# Reworking a nanobody against a Chelativorans response regulator

The starting design is a nanobody that sits across an acidic, largely helical face of its target, a response regulator from Chelativorans.

Target: MNQVLVVADSPILRIVVARTLERIYLKPIPVRPDVAVTTLASRRPSTVIFDAATDDEFLDPLLAELSRLRRGSQEVLPRVLMIEEPDQEDLKPGFAGLVDARIAKPITPDTLQPVIERLIGR

Starting nanobody: QVQLVESGGGLVQAEGSLRLSCLVSGDVFELGVLGWYRQAPGKQREFVARIGVFGSTKYADSVRGRFTISKDNSKKTLYLQMGSLQPEDTAVYYCRLVAFGIYWGQGTQVTVSS

Every structure and binding outcome here is computed, not measured. Numbering is sequential along each chain, without an antibody scheme.

In CDR1, Leu31 rests on target Ala64 and Glu65, and Val33 on target Glu57, Asp60 and Pro61. CDR2 pairs Arg50 with target Asp55, while its Phe54 and Ser56 reach the target's Lys92 to Phe95 loop. In CDR3, Arg96 pairs with target Glu57, and Val98 and Phe100 add nonpolar packing.

## Arginine 50 to proline

For arginine 50 to proline, the model predicts greatly impaired binding. The arginine forms a salt bridge with target Asp55 and leans on Glu57; with proline, no reliable pose emerges. Lost charge and backbone strain could both contribute.

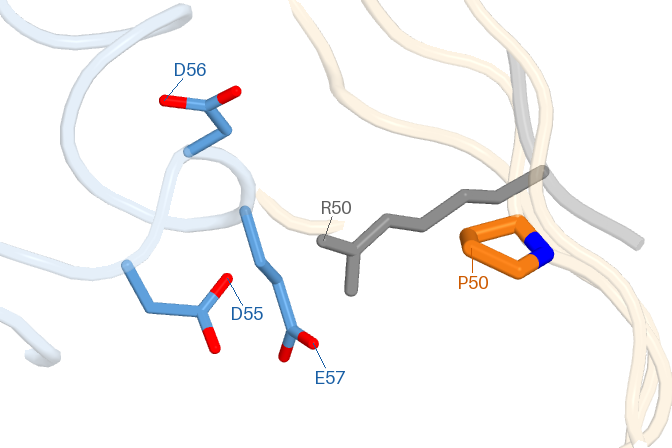
Arginine 50 to proline near target Asp55, Asp56 and Glu57, with the old side chain gray, the new orange and the target's residues blue. Each close-up shows one of several predicted models, with close polar atoms joined by dashes; the discussion ignores those that don't recur across predictions.

## Arginine 96 to isoleucine

Arginine 96 to isoleucine is a large predicted loss for binding. Isoleucine cannot keep the salt bridge to target Glu57, which may be why the nanobody no longer docks convincingly.

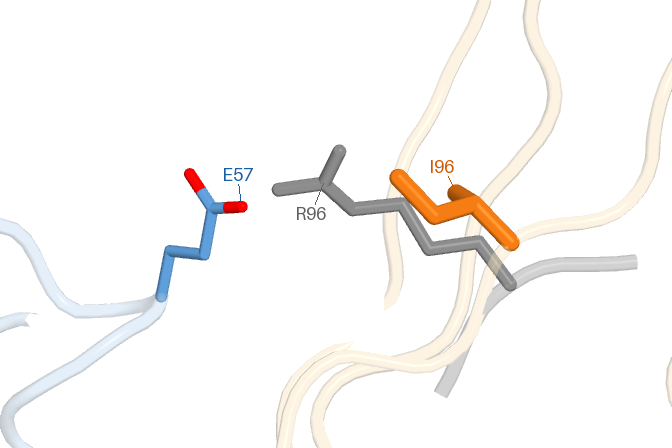
Arginine 96 to isoleucine beside target Glu57.

## Arginine 50 to histidine

Arginine 50 to histidine leaves the modelled hold far looser than that of the running best. Placement becomes uncertain. Shorter and mostly neutral, histidine probably cannot reproduce the pairing with target Asp55.

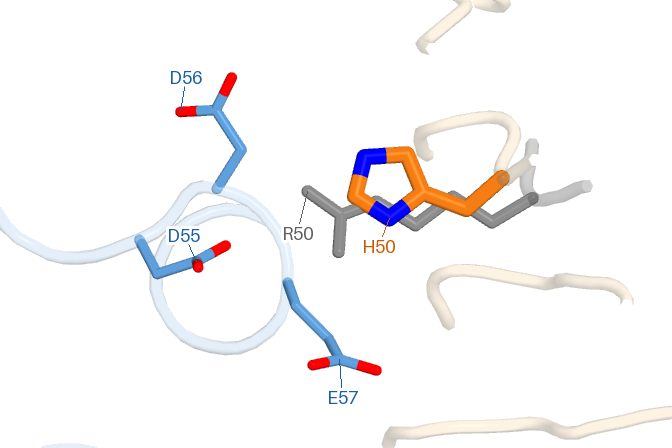
Arginine 50 to histidine near target Asp55, Asp56 and Glu57.

## Leucine 31 to glutamine, valine 53 to asparagine

Leucine 31 to glutamine with valine 53 to asparagine makes a much weaker predicted binder. The original side chains share target Ala64, and the candidate finds no dependable pose. Polar amides may suit that patch poorly, though either replacement could be responsible.

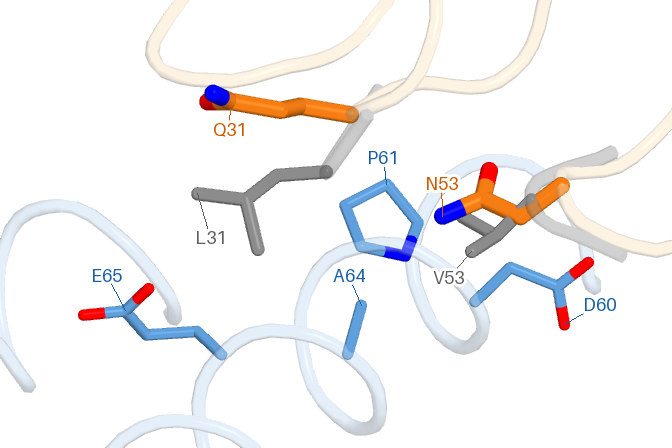
Leucine 31 to glutamine and valine 53 to asparagine near target Asp60, Ala64 and Glu65.

## Arginine 50 to histidine, glycine 101 to isoleucine

Arginine 50 to histidine with glycine 101 to isoleucine severely impairs computed binding. Docking is again unresolved. Added bulk where glycine grazes target Thr38 does not rescue the histidine replacement.

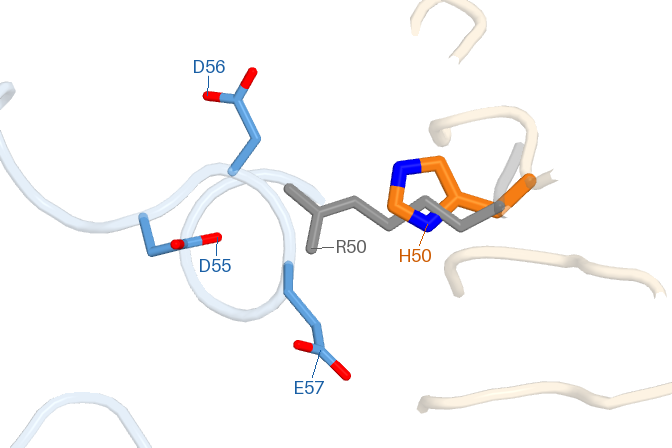
Arginine 50 to histidine beside target Asp55, Asp56 and Glu57.

## Valine 33 to isoleucine, serine 56 to arginine

Valine 33 to isoleucine with serine 56 to arginine is a heavy loss for predicted binding. No trustworthy pose remains. Isoleucine might crowd valine's seat on target Glu57, Asp60 and Pro61, or arginine might repel target Lys92, serine's hydrogen-bond partner.

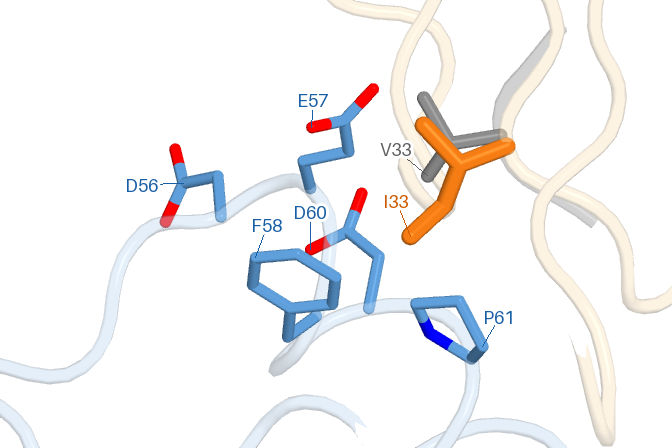
Valine 33 to isoleucine, laid onto the earlier pose, near target Glu57, Asp60 and Pro61.

## Serine 56 to aspartate, phenylalanine 100 to alanine

Serine 56 to aspartate with phenylalanine 100 to alanine tightens the predicted hold, and this candidate becomes the running best. Serine's hydrogen bond to target Lys92 becomes a salt bridge, although the aspartate lies near the like charges of target Asp56 and Asp60. Alanine gives up the ring's packing against target Val37, Ala41 and Glu65 and makes a backbone hydrogen bond with Thr38.

Elsewhere, binder Phe54 gains contact with target Lys92 and binder Ile102 with target Phe58, while some packing on target Asp60 and Ala64 disappears. Neither replacement can be credited alone.

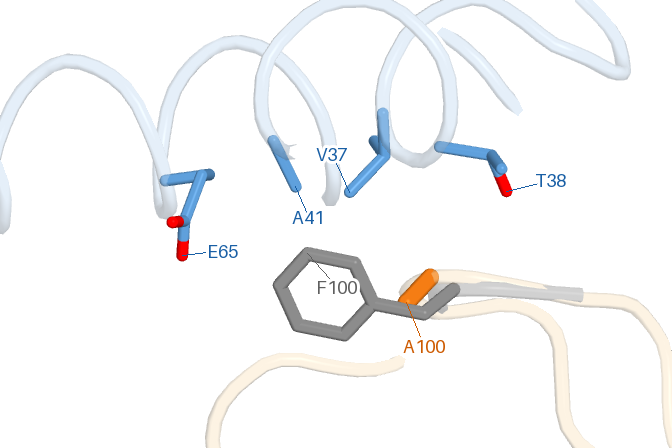
Phenylalanine 100 to alanine near target Val37, Thr38, Ala41 and Glu65.

## Leucine 31 to methionine, arginine 96 to lysine

Leucine 31 to methionine with arginine 96 to lysine yields a stronger predicted binder, and both carry forward. Leucine by now only skims the helix, whereas the longer, flexible methionine settles against target Ala64 and Arg68. Lysine keeps the salt bridge to target Glu57, which gains a hydrogen bond from binder Tyr37. Either replacement may supply the benefit.

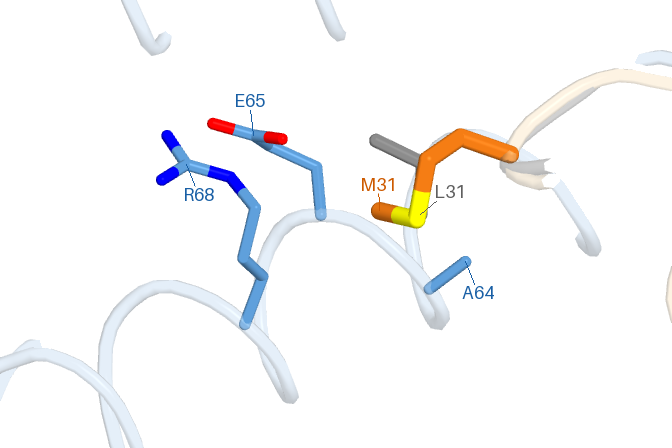
Leucine 31 to methionine near target Ala64, Glu65 and Arg68.

## Alanine 100 to leucine, glycine 101 to phenylalanine

For alanine 100 to leucine with glycine 101 to phenylalanine, the model gives sharply impaired binding. Leucine keeps the backbone bond to target Thr38 and adds packing on Val37; phenylalanine, like glycine, hardly meets Thr38. However, binder Met31 loses target Ala64 and binder Val53 loses target Asp60, suggesting that bulk here unseats the other loops.

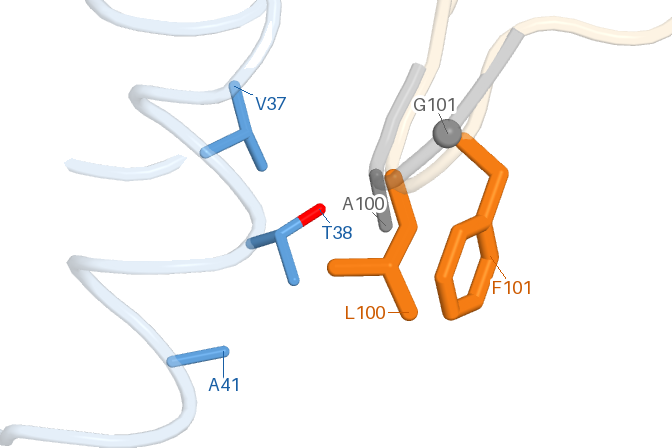
Alanine 100 to leucine and glycine 101 to phenylalanine near target Val37, Thr38 and Ala41.

## Arginine 50 to tyrosine

Arginine 50 to tyrosine is a major loss for computed binding. In the running best, arginine bridges to target Asp55 and Asp56, which neutral tyrosine only brushes. Binder Ile102 also leaves target Phe58. Size apparently cannot substitute for charge.

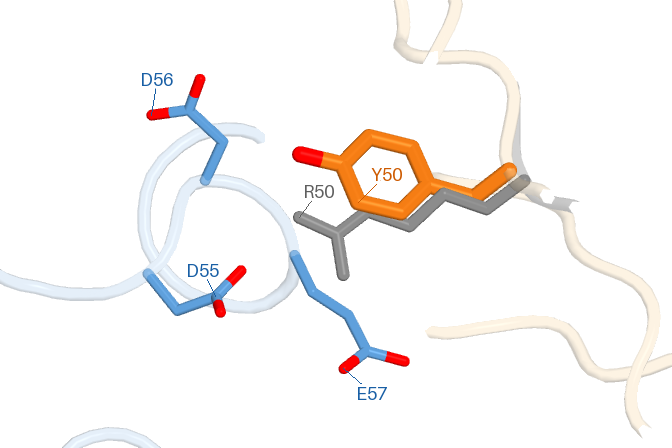
Arginine 50 to tyrosine near target Asp55, Asp56 and Glu57.

## Arginine 50 to tyrosine, alanine 99 to asparagine

Arginine 50 to tyrosine with alanine 99 to asparagine leaves the expected hold much looser. Alanine has only glancing contact with target Val37 and Pro61, and the candidate cannot be placed reliably. Tyrosine is already damaging alone, so asparagine's part is unclear.

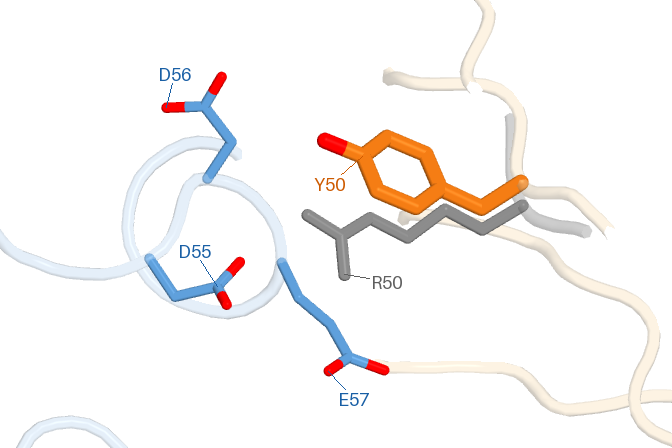
Arginine 50 to tyrosine beside target Asp55, Asp56 and Glu57.

## Arginine 50 to leucine

Arginine 50 to leucine leaves a far weaker binder in the prediction. The salt bridges to target Asp55 and Asp56 vanish, and no lasting contact replaces them. A hydrocarbon has little to offer those carboxylates.

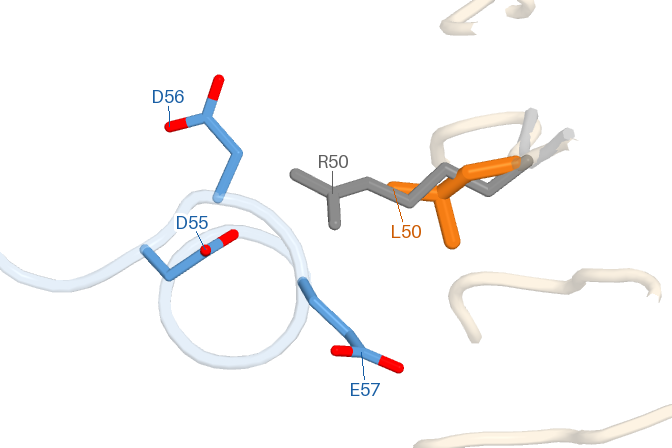
Arginine 50 to leucine near target Asp55, Asp56 and Glu57.

## Valine 33 to threonine, valine 98 to alanine

Valine 33 to threonine with valine 98 to alanine impairs modelled binding. Threonine gains a hydrogen bond to the backbone of target Glu57 but loses Pro61, while alanine still meets target Glu57 and Phe58. Binder Tyr37 loses its bond to target Glu57. That loss and thinner packing may outweigh the new bond.

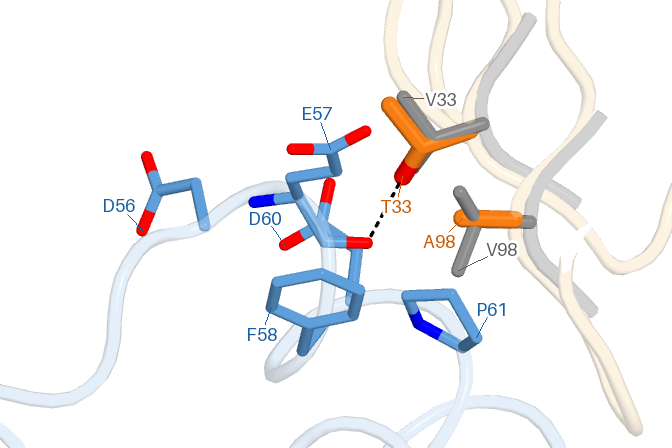
Valine 33 to threonine and valine 98 to alanine near target Glu57, Phe58 and Pro61.

## Valine 53 to leucine, glycine 101 to alanine

Valine 53 to leucine with glycine 101 to alanine is predicted to be roughly binding-neutral, and neither is kept. Leucine rests on target Asp60 as valine does. The faint touch of position 101 on target Thr38 fades, and binder Met31 loses target Ala64, at little apparent net cost.

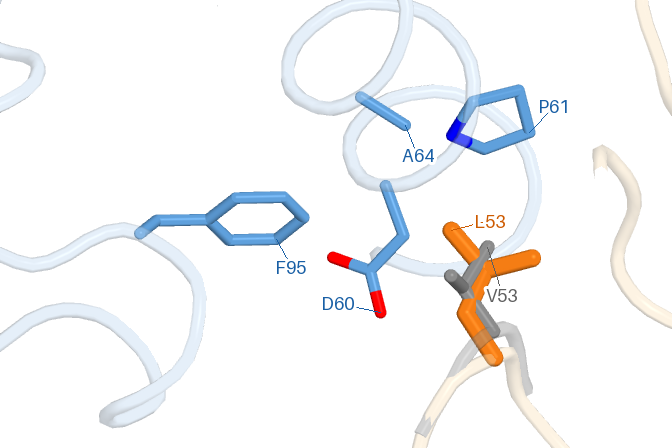
Valine 53 to leucine near target Asp60, Pro61, Ala64 and Phe95.

## Glycine 52 to leucine

Glycine 52 to leucine loosens the computed hold relative to the running best. Where glycine scarcely reaches target Asp60, leucine packs against target Asp56 and Asp60. Binder Val53 gains a backbone hydrogen bond and the like-charge contacts ease, but binder Phe54 loses target Lys92. These mostly favorable changes do not readily explain the result.

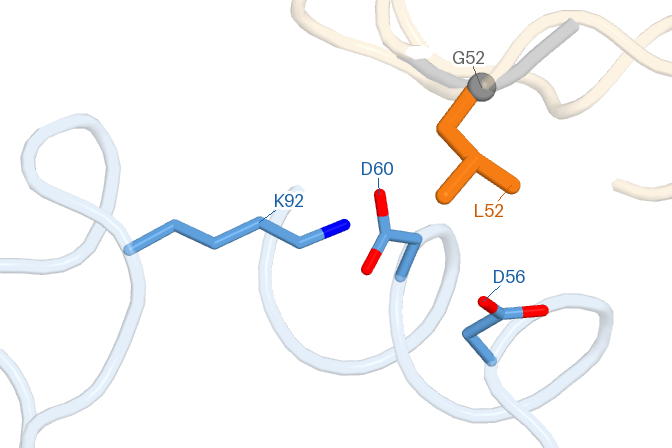
Glycine 52 to leucine near target Asp56, Asp60 and Lys92.

## Valine 98 to lysine, alanine 100 to arginine

Valine 98 to lysine with alanine 100 to arginine makes a much weaker predicted binder. No credible pose survives. Long, charged side chains may fit poorly where valine meets target Glu57 and Phe58 and alanine meets Thr38, despite the nearby acids.

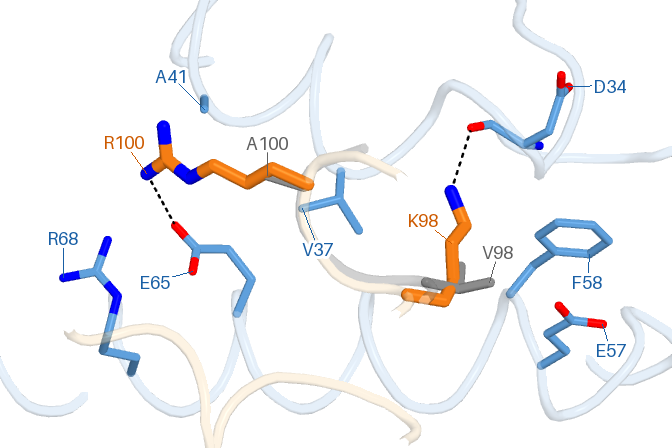
Valine 98 to lysine and alanine 100 to arginine near target Val37, Glu57, Phe58 and Glu65.

## Phenylalanine 54 to proline

For phenylalanine 54 to proline, the model predicts improved binding, and the replacement is kept. Proline retains target Lys92 and Phe95 while releasing Gly94. Binder Val53 gains packing on target Phe95 and a backbone hydrogen bond with Asp60, and binder Ala100 reaches target Val37. The compact, rigid ring may let CDR2 sit closer.

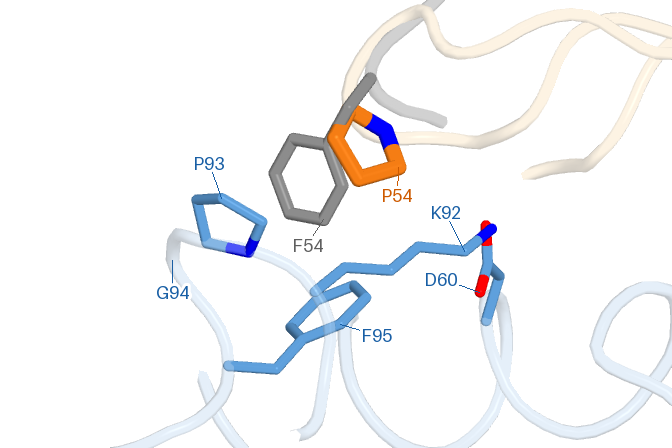
Phenylalanine 54 to proline near target Lys92, Gly94 and Phe95.

## Glycine 52 to aspartate, alanine 100 to serine

Glycine 52 to aspartate with alanine 100 to serine is a large loss for predicted binding. The pose becomes uncertain. Aspartate may be repelled by target Asp60, which glycine lightly touches, or serine may suit alanine's contact with target Val37 poorly.

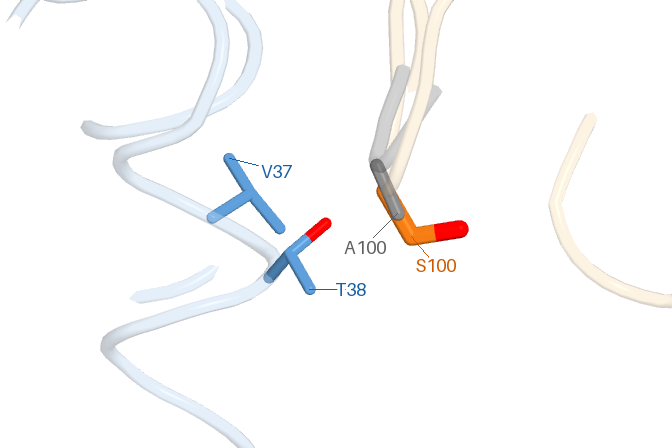
Alanine 100 to serine near target Val37 and Thr38.

## What this target wants

The best design carries leucine 31 to methionine, phenylalanine 54 to proline, serine 56 to aspartate, arginine 96 to lysine and phenylalanine 100 to alanine. It is predicted to bind far better than the start, with a confidently modelled interface.

Final nanobody: QVQLVESGGGLVQAEGSLRLSCLVSGDVFEMGVLGWYRQAPGKQREFVARIGVPGDTKYADSVRGRFTISKDNSKKTLYLQMGSLQPEDTAVYYCKLVAAGIYWGQGTQVTVSS

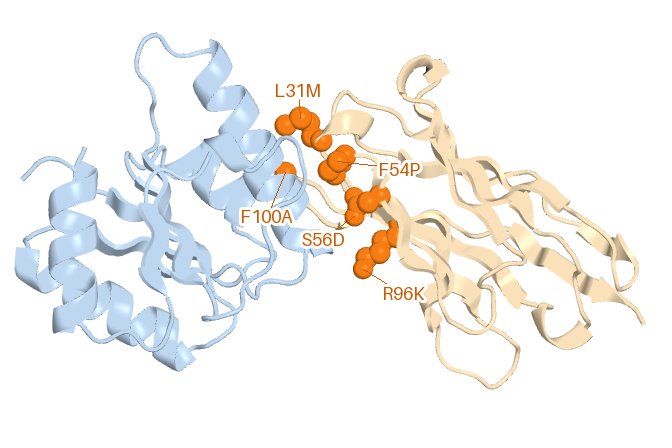
The final complex, with the target pale blue, the binder pale orange and side chains that differ from the start as orange spheres.

The predictions favor well-placed positive charge against the target's acidic stretch. Binder Arg50 pairs with target Asp55 and Asp56, supported by binder Lys58. Position 96 accepts lysine or arginine opposite target Glu57, with the binder's framework Tyr37 adding a hydrogen bond.

Around these charges, they favor nonpolar packing: binder Met31 along the target helix, valines at 33 and 98, valine or perhaps leucine at 53, and proline at 54 against target Lys92 and Phe95. Binder Asp56 facing target Lys92 and a small Ala100 also belong to the favored design, although they, like Met31 and Lys96, are tested only in pairs.

Above all, the predictions argue against removing the charge at binder position 50 or 96. The paired candidates also caution against polar replacements at the packing positions, positive charge at 56, and long or bulky additions at 98, 100 and 101. Position 52 fares best as glycine.